Engineer: The surface to cover is a helix and the neighboring strands of an anti-sigma factor antagonist from Planomonospora parontospora. The binder is a nanobody, numbered sequentially along its chain.

Target: MAWANPPGSGTLSVLTGLRGAVVIVRPTGELTMSTAPYFRTRLEQAAVFNTPPRVVVDTEEITFCDSAGLDVLTAVLHEIERGGGRLVLSGRNDRLLRILKTTGMDGRLQPYATTEDAVSHLAAFE

Starting nanobody: QVQLVETGGGLVQPGGSLRLSCAASGFTFSESSMGWARQVPGKGLEWVSYIFPDGNIIYQDSVKGRFTISRDNAKSTVYLQMNSLKPEDTAVYYCATRKMLGGPFTVSDSWGQGTQVTVSS

Folding the sequences together gives this model.
Amino acid sequence: MAWANPPGSGTLSVLTGLRGAVVIVRPTGELTMSTAPYFRTRLEQAAVFNTPPRVVVDTEEITFCDSAGLDVLTAVLHEIERGGGRLVLSGRNDRLLRILKTTGMDGRLQPYATTEDAVSHLAAFE
Amino acid sequence: QVQLVETGGGLVQPGGSLRLSCAASGFTFSESSMGWARQVPGKGLEWVSYIFPDGNIIYQDSVKGRFTISRDNAKSTVYLQMNSLKPEDTAVYYCATRKMLGGPFTVSDSWGQGTQVTVSS
Repeated sequence: MAWANPPGSGTLSVLTGLRGAVVIVRPTGELTMSTAPYFRTRLEQAAVFNTPPRVVVDTEEITFCDSAGLDVLTAVLHEIERGGGRLVLSGRNDRLLRILKTTGMDGRLQPYATTEDAVSHLAAFE
Repeated sequence: QVQLVETGGGLVQPGGSLRLSCAASGFTFSESSMGWARQVPGKGLEWVSYIFPDGNIIYQDSVKGRFTISRDNAKSTVYLQMNSLKPEDTAVYYCATRKMLGGPFTVSDSWGQGTQVTVSS
């Protein structure tokens, strides 16, 4: 069940795994100004794992996300694209989807319904 | 010069266990990421597990729960404990260390010579 338990940052913990060449990052809890540096570190570690980076962020267990959380996702996405890679979201999360729509990010960061769909998409990306 | 020397491979039956060791020299071990990758016959190289200097660990889904990576900074050694071994785990296992280059997500890996693990009845 548990990984070697990664240290959390207050109200956030992050699990990271691999499916072939695709890295899956699953945050649990809140993406806020106080947790953003920890989340950024975990995303950056995921992004260097393979070249080009192929990262899925599984959003299902995110309970709260503010503008600092979105800024991290956006910043890492841009860095990954500069390297020829791709970051996508997965999972059902009505609260996050509402925030994406409110901030105008839903066109760029529309989540795949499942992590499996996202992984399949990224496995075909070349 | 970076040197990585793997030991502990061998022939084992399905369900068995092996422990790989990788002795490292020529760099600041405690500040470096360490990993294990494997080359399955007829397939490409794939990462199995990776441990960062801050203690964060990543596992390939197919080995999660069966394999455990660990490091001993005092001995400059990284380990891979492999339990519940399956025939599909048969591969040459390589130890690696990663150096970050200046560009975003740009890295240089150094590799050992590898150790054979064969899981067969």

How do they meet?

Analyst: The binder's CDR2 spans the target strand at T16 to L18 and the helix face carrying R42, Q45 and F49. Framework residues reach target L18 to G20, while CDR3 lies around target V48 and I80. Every structure and outcome here is computed, and none is measured.

Engineer: What does Y59F+R98I do to the starting design?

Analyst: It is predicted to impair binding severely. In the parent, Y59 in CDR2 pairs its backbone with target L18, and R98 in CDR3 hydrogen-bonds to the backbone of target V48. Phenylalanine could keep the former bond, but an isoleucine side chain cannot make the latter. The variant has no reliable placement, so the cause stays uncertain.

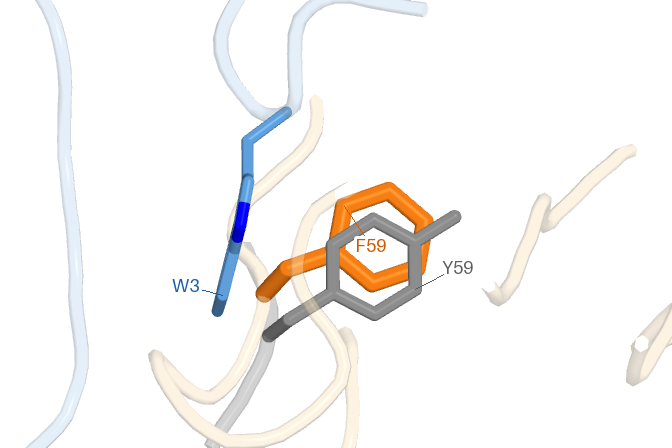
Y59F near target W3, with the old side chain gray, the new one orange and target residues blue. In every panel, a dashed line is a polar contact in that particular model; some don't hold up in repeat predictions, and the text doesn't count them.

Engineer: And I58F+R98N?

Analyst: That is computed to be highly unfavorable. I58 in CDR2 rests against target T16, G17 and F49. The variant enlarges it while shortening the side chain that reaches target V48, and without a dependable binding mode I cannot separate those effects.

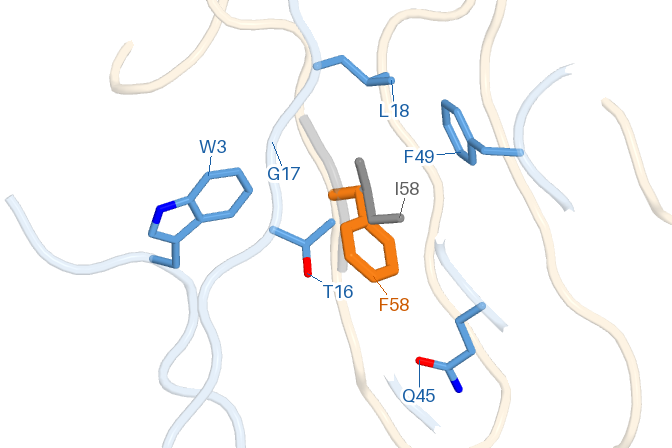
I58F laid onto the parent's pose, near target T16, L18, Q45 and F49.

Engineer: What about I58F+D109H?

Analyst: This is predicted to improve binding greatly, and it becomes the parent. F58 keeps the isoleucine's partners and adds target L18, V23, Q45 and A46, suggesting that the ring fills the space between strand and helix. In CDR3, H109 grazes target V48, where aspartate had no lasting contact. Binder Y50 and F52 also gain V48, while R98 loses its hydrogen bond. F58 is the likelier contributor, but it fares badly alongside R98N, so context matters.

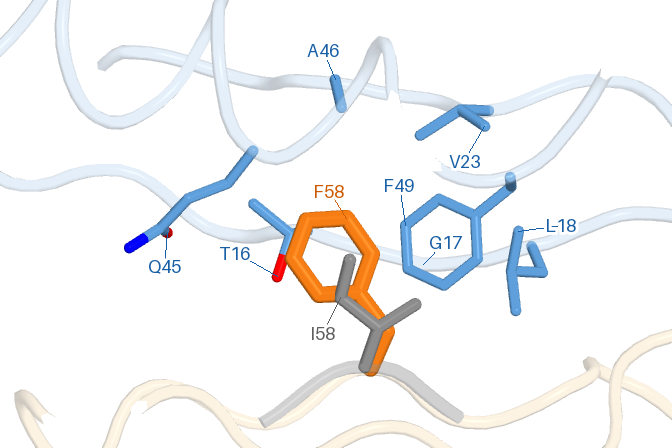
I58F among target T16, G17, L18, V23, Q45, A46 and F49.

Engineer: How does F58Y+F105N fare?

Analyst: It is expected to be a much weaker binder, with no trustworthy pose. Tyrosine brings a hydroxyl into largely nonpolar surroundings. Asparagine removes the CDR3 ring that lies against target E44, A47, V76, E79 and I80. Either could be costly, since buried polar groups need partners.

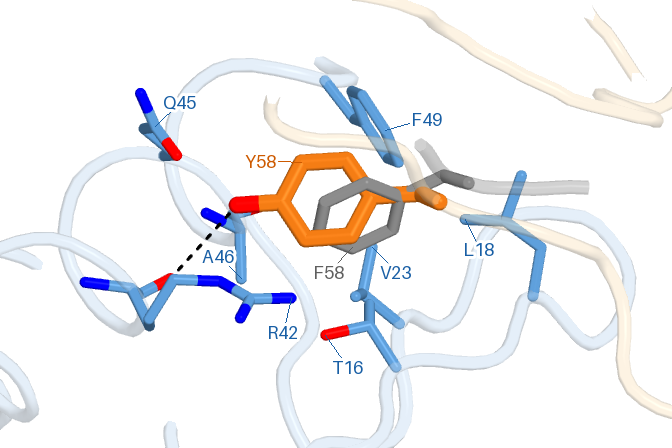
F58Y with target T16, V23, Q45, A46 and F49.

Engineer: Suppose the changes are N56G+F105H.

Analyst: The pair is predicted to be strongly deleterious. N56 in CDR2 touches target R42 and hydrogen-bonds to Q45, and glycine has no side chain to offer them. Histidine keeps a ring at binder position 105, but a more polar one. The variant cannot be placed reliably, so both explanations are tentative.

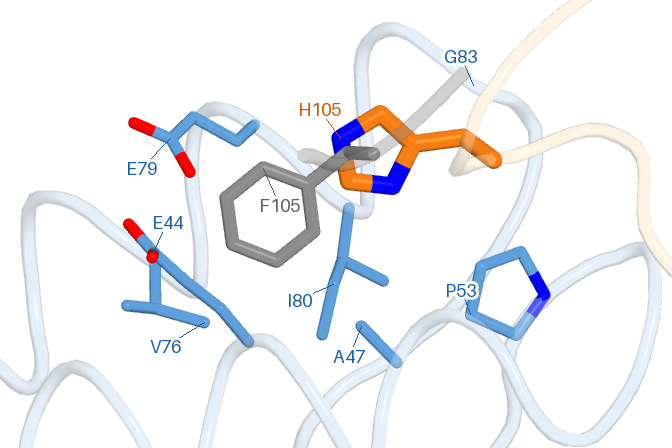
F105H near target E44, A47, V76, E79 and I80.

Engineer: And N56R+Y59F?

Analyst: Computed to be very unfavorable, again without a credible pose. Arginine at binder position 56 would put a positive charge beside target R42 and might forfeit the bond to Q45. Y59F has now appeared in two poor variants, though, so its missing hydroxyl may matter too.

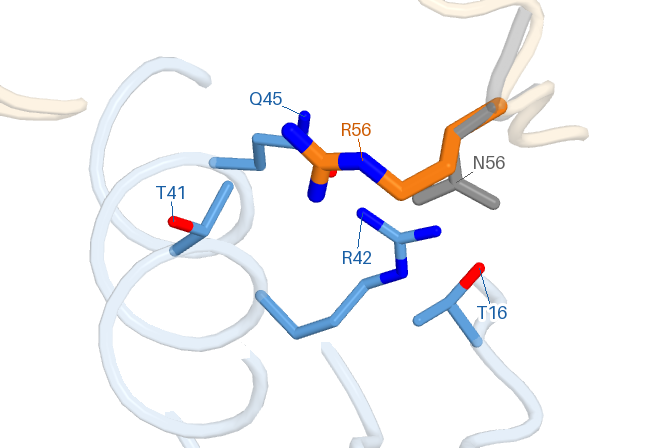
N56R overlaid on the parent's pose, with target T16, T41, R42 and Q45.

Engineer: What happens with N56F+M100R?

Analyst: It is predicted to be beneficial, and both changes carry forward into the new parent. F56 gives up the bond to target Q45, keeps R42 and adds N5 and T16. A flat ring can lie along an arginine, which may explain the fit. Binder D61 and K64 gain bonds to the target's backbone, while I57 loses its own and F58 leaves target G17 and L18. CDR3 position 100 has no persistent contact before or after, but its contribution is not isolated.

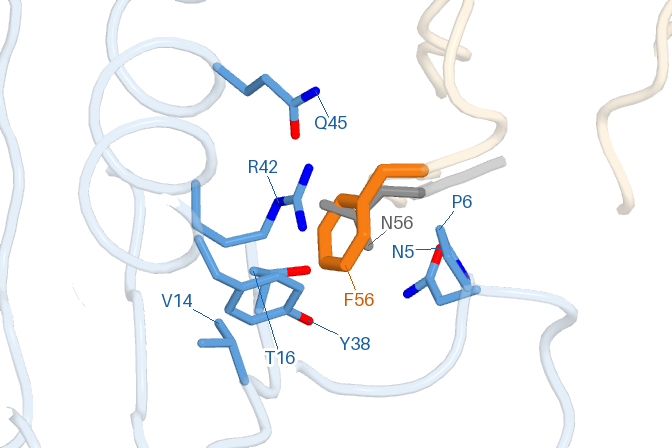
N56F with target N5, T16, Y38, R42 and Q45.

Engineer: How about Y50M+F52V?

Analyst: Those CDR2 changes are predicted to impair binding sharply. The parent's Y50 covers target V48 and F49, and its F52 covers Q45 and V48. Both replacements lose V48, and the binder shifts, dropping framework bonds to target L18, G20 and F49 despite some new contacts. The rings probably help seat it on the helix.

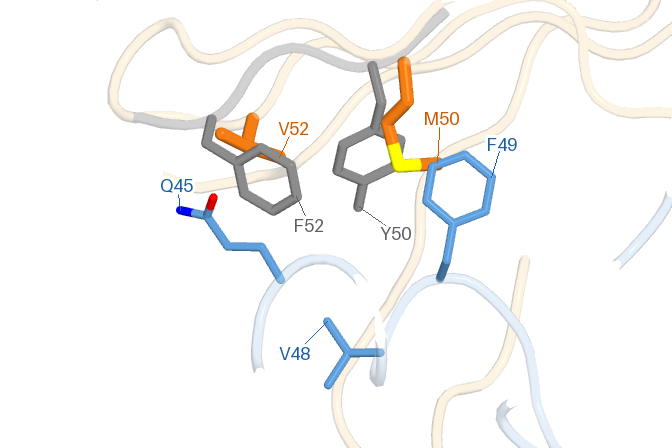
Y50M+F52V beside target Q45, V48 and F49.

Engineer: And F52P+I57V?

Analyst: A far weaker binder is expected, and no convincing complex emerges. Proline removes the ring over target Q45 and V48 and may distort CDR2. Binder I57 only skims target A4, N5 and T16, so I suspect the proline more.

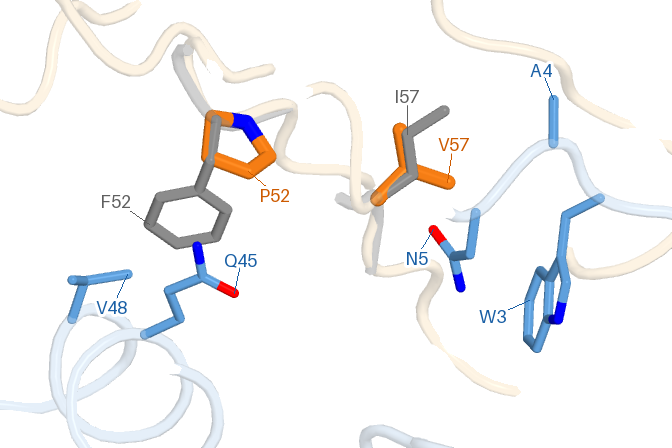
F52P+I57V placed on the parent's pose, with target A4, N5, Q45 and V48.

Engineer: What does R98N+T106S do?

Analyst: It is predicted to be neutral, so the parent stays. Binder R98 now merely leans on target V48, and N98 brushes it. CDR3 position 106 has no stable contact either way. R98N may be tolerated here because this parent already lacks the arginine's hydrogen bond.

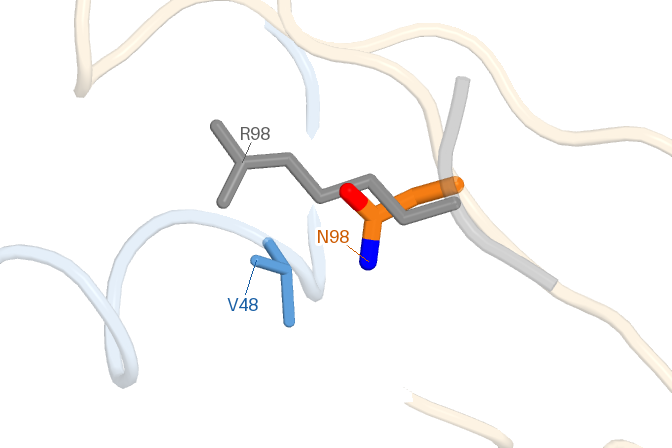
R98N beside target V48.

Engineer: What about Y50R+V107P?

Analyst: That combination is computed to be strongly unfavorable. Arginine puts a charge where binder Y50 meets nonpolar target V48 and F49. In CDR3, V107 touches target V48 and bonds through its backbone to T51, which proline could disrupt. No reliable pose is available to confirm either idea.

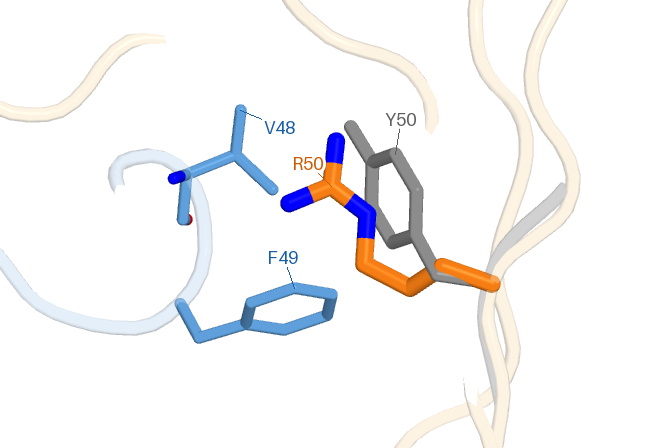
Y50R superimposed on the parent's pose, with target V48 and F49.

Engineer: And Y50V+V107S at the same positions?

Analyst: It is predicted to be highly deleterious. Binder V50 keeps target F49 but loses V48. S107 keeps the bond to target T51 and trades nonpolar contact with V48 for a bond to its backbone. Binder Q60 also loses its bond to target G20. The new hydrogen bond apparently cannot make up for the lost cover.

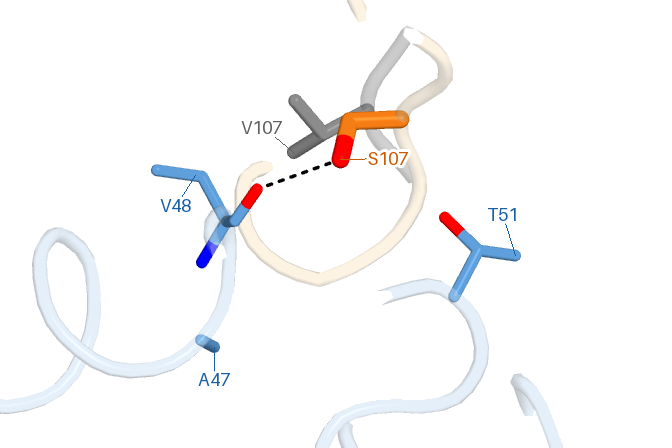
V107S with target A47, V48 and T51.

Engineer: How does F56N+F58L compare?

Analyst: It is expected to be a much weaker binder than the parent. N56 hydrogen-bonds to target R42 and Q45 but gives up N5 and T16. L58 keeps target T16 and F49 while losing V23, Q45 and A46, and the bonds gained by binder D61 and K64 disappear. Leucine, like the original isoleucine, seems too small for this space.

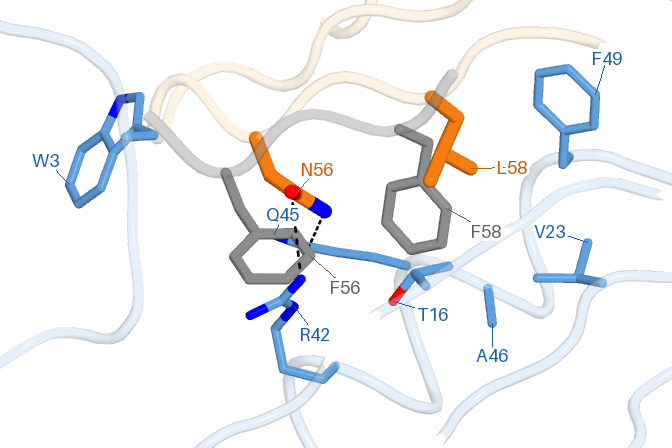
F56N+F58L among target T16, V23, R42, Q45, A46 and F49.

Engineer: And F52L+Y59D?

Analyst: This variant is predicted to impair binding greatly. L52 retains target Q45 but loses V48, while D59, like the parent's tyrosine, only brushes the target strand. The binder moves, Y50 also leaves target V48, and D54 loses its bond to target Q45. That fits a need for the ring at position 52, although the added charge may contribute.

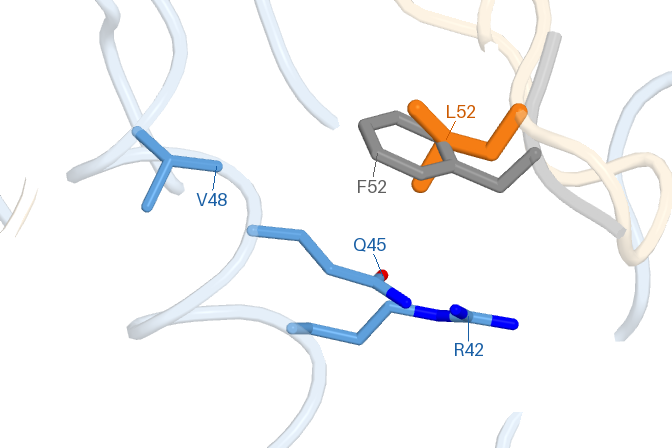
F52L near target R42, Q45 and V48.

Engineer: What about D54S+R98G?

Analyst: It is computed to be very unfavorable. D54 in CDR2 forms a salt bridge with target R42 and a hydrogen bond to Q45, whereas serine scarcely reaches Q45. G98 loses target V48, and binder F56 and F58 lose target T16 and V23, respectively. The missing charge is a plausible cause, but glycine could also loosen CDR3.

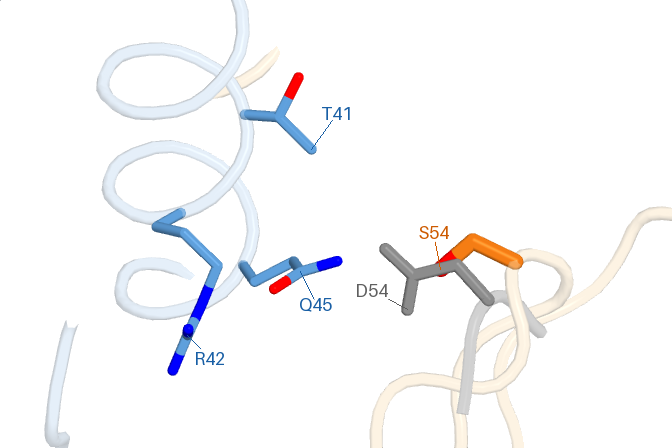
D54S with target T41, R42 and Q45.

Engineer: Which design comes out best overall?

Analyst: The one carrying N56F+I58F+M100R+D109H, which has a confident predicted interface and is expected to be a far stronger binder than the start.

Its sequence: QVQLVETGGGLVQPGGSLRLSCAASGFTFSESSMGWARQVPGKGLEWVSYIFPDGFIFYQDSVKGRFTISRDNAKSTVYLQMNSLKPEDTAVYYCATRKRLGGPFTVSHSWGQGTQVTVSS

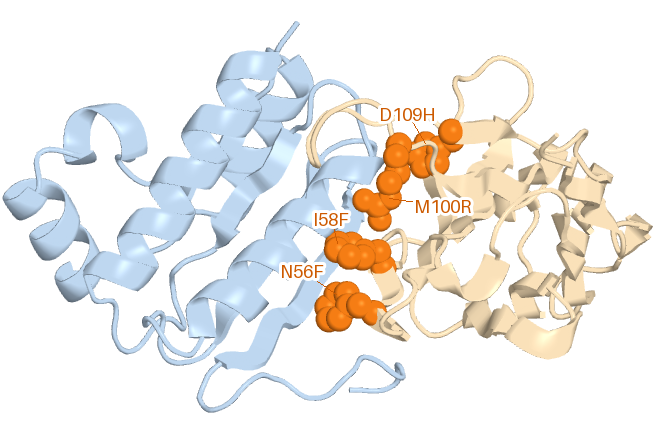
The whole final complex, with the target pale blue, the binder pale orange and the changed side chains as orange spheres.

Engineer: So what does this target want from a binder?

Analyst: The predictions favor an aromatic CDR2: F58 between the target's strand and helix, F56 against target R42 and T16, and Y50 and F52 over target Q45, V48 and F49. They also favor an acidic D54 facing target R42. In CDR3, they favor nonpolar F105 against target A47, V76 and I80, and V107 beside V48. Framework W47, Q60, D61 and K64 bond to the target's backbone, and D61 pairs with target R19.

They argue against shrinking those rings, putting polar or charged groups on the nonpolar patches, removing the charge at position 54, and introducing proline at contact positions. Because the changes come in pairs, each single-position preference remains an inference.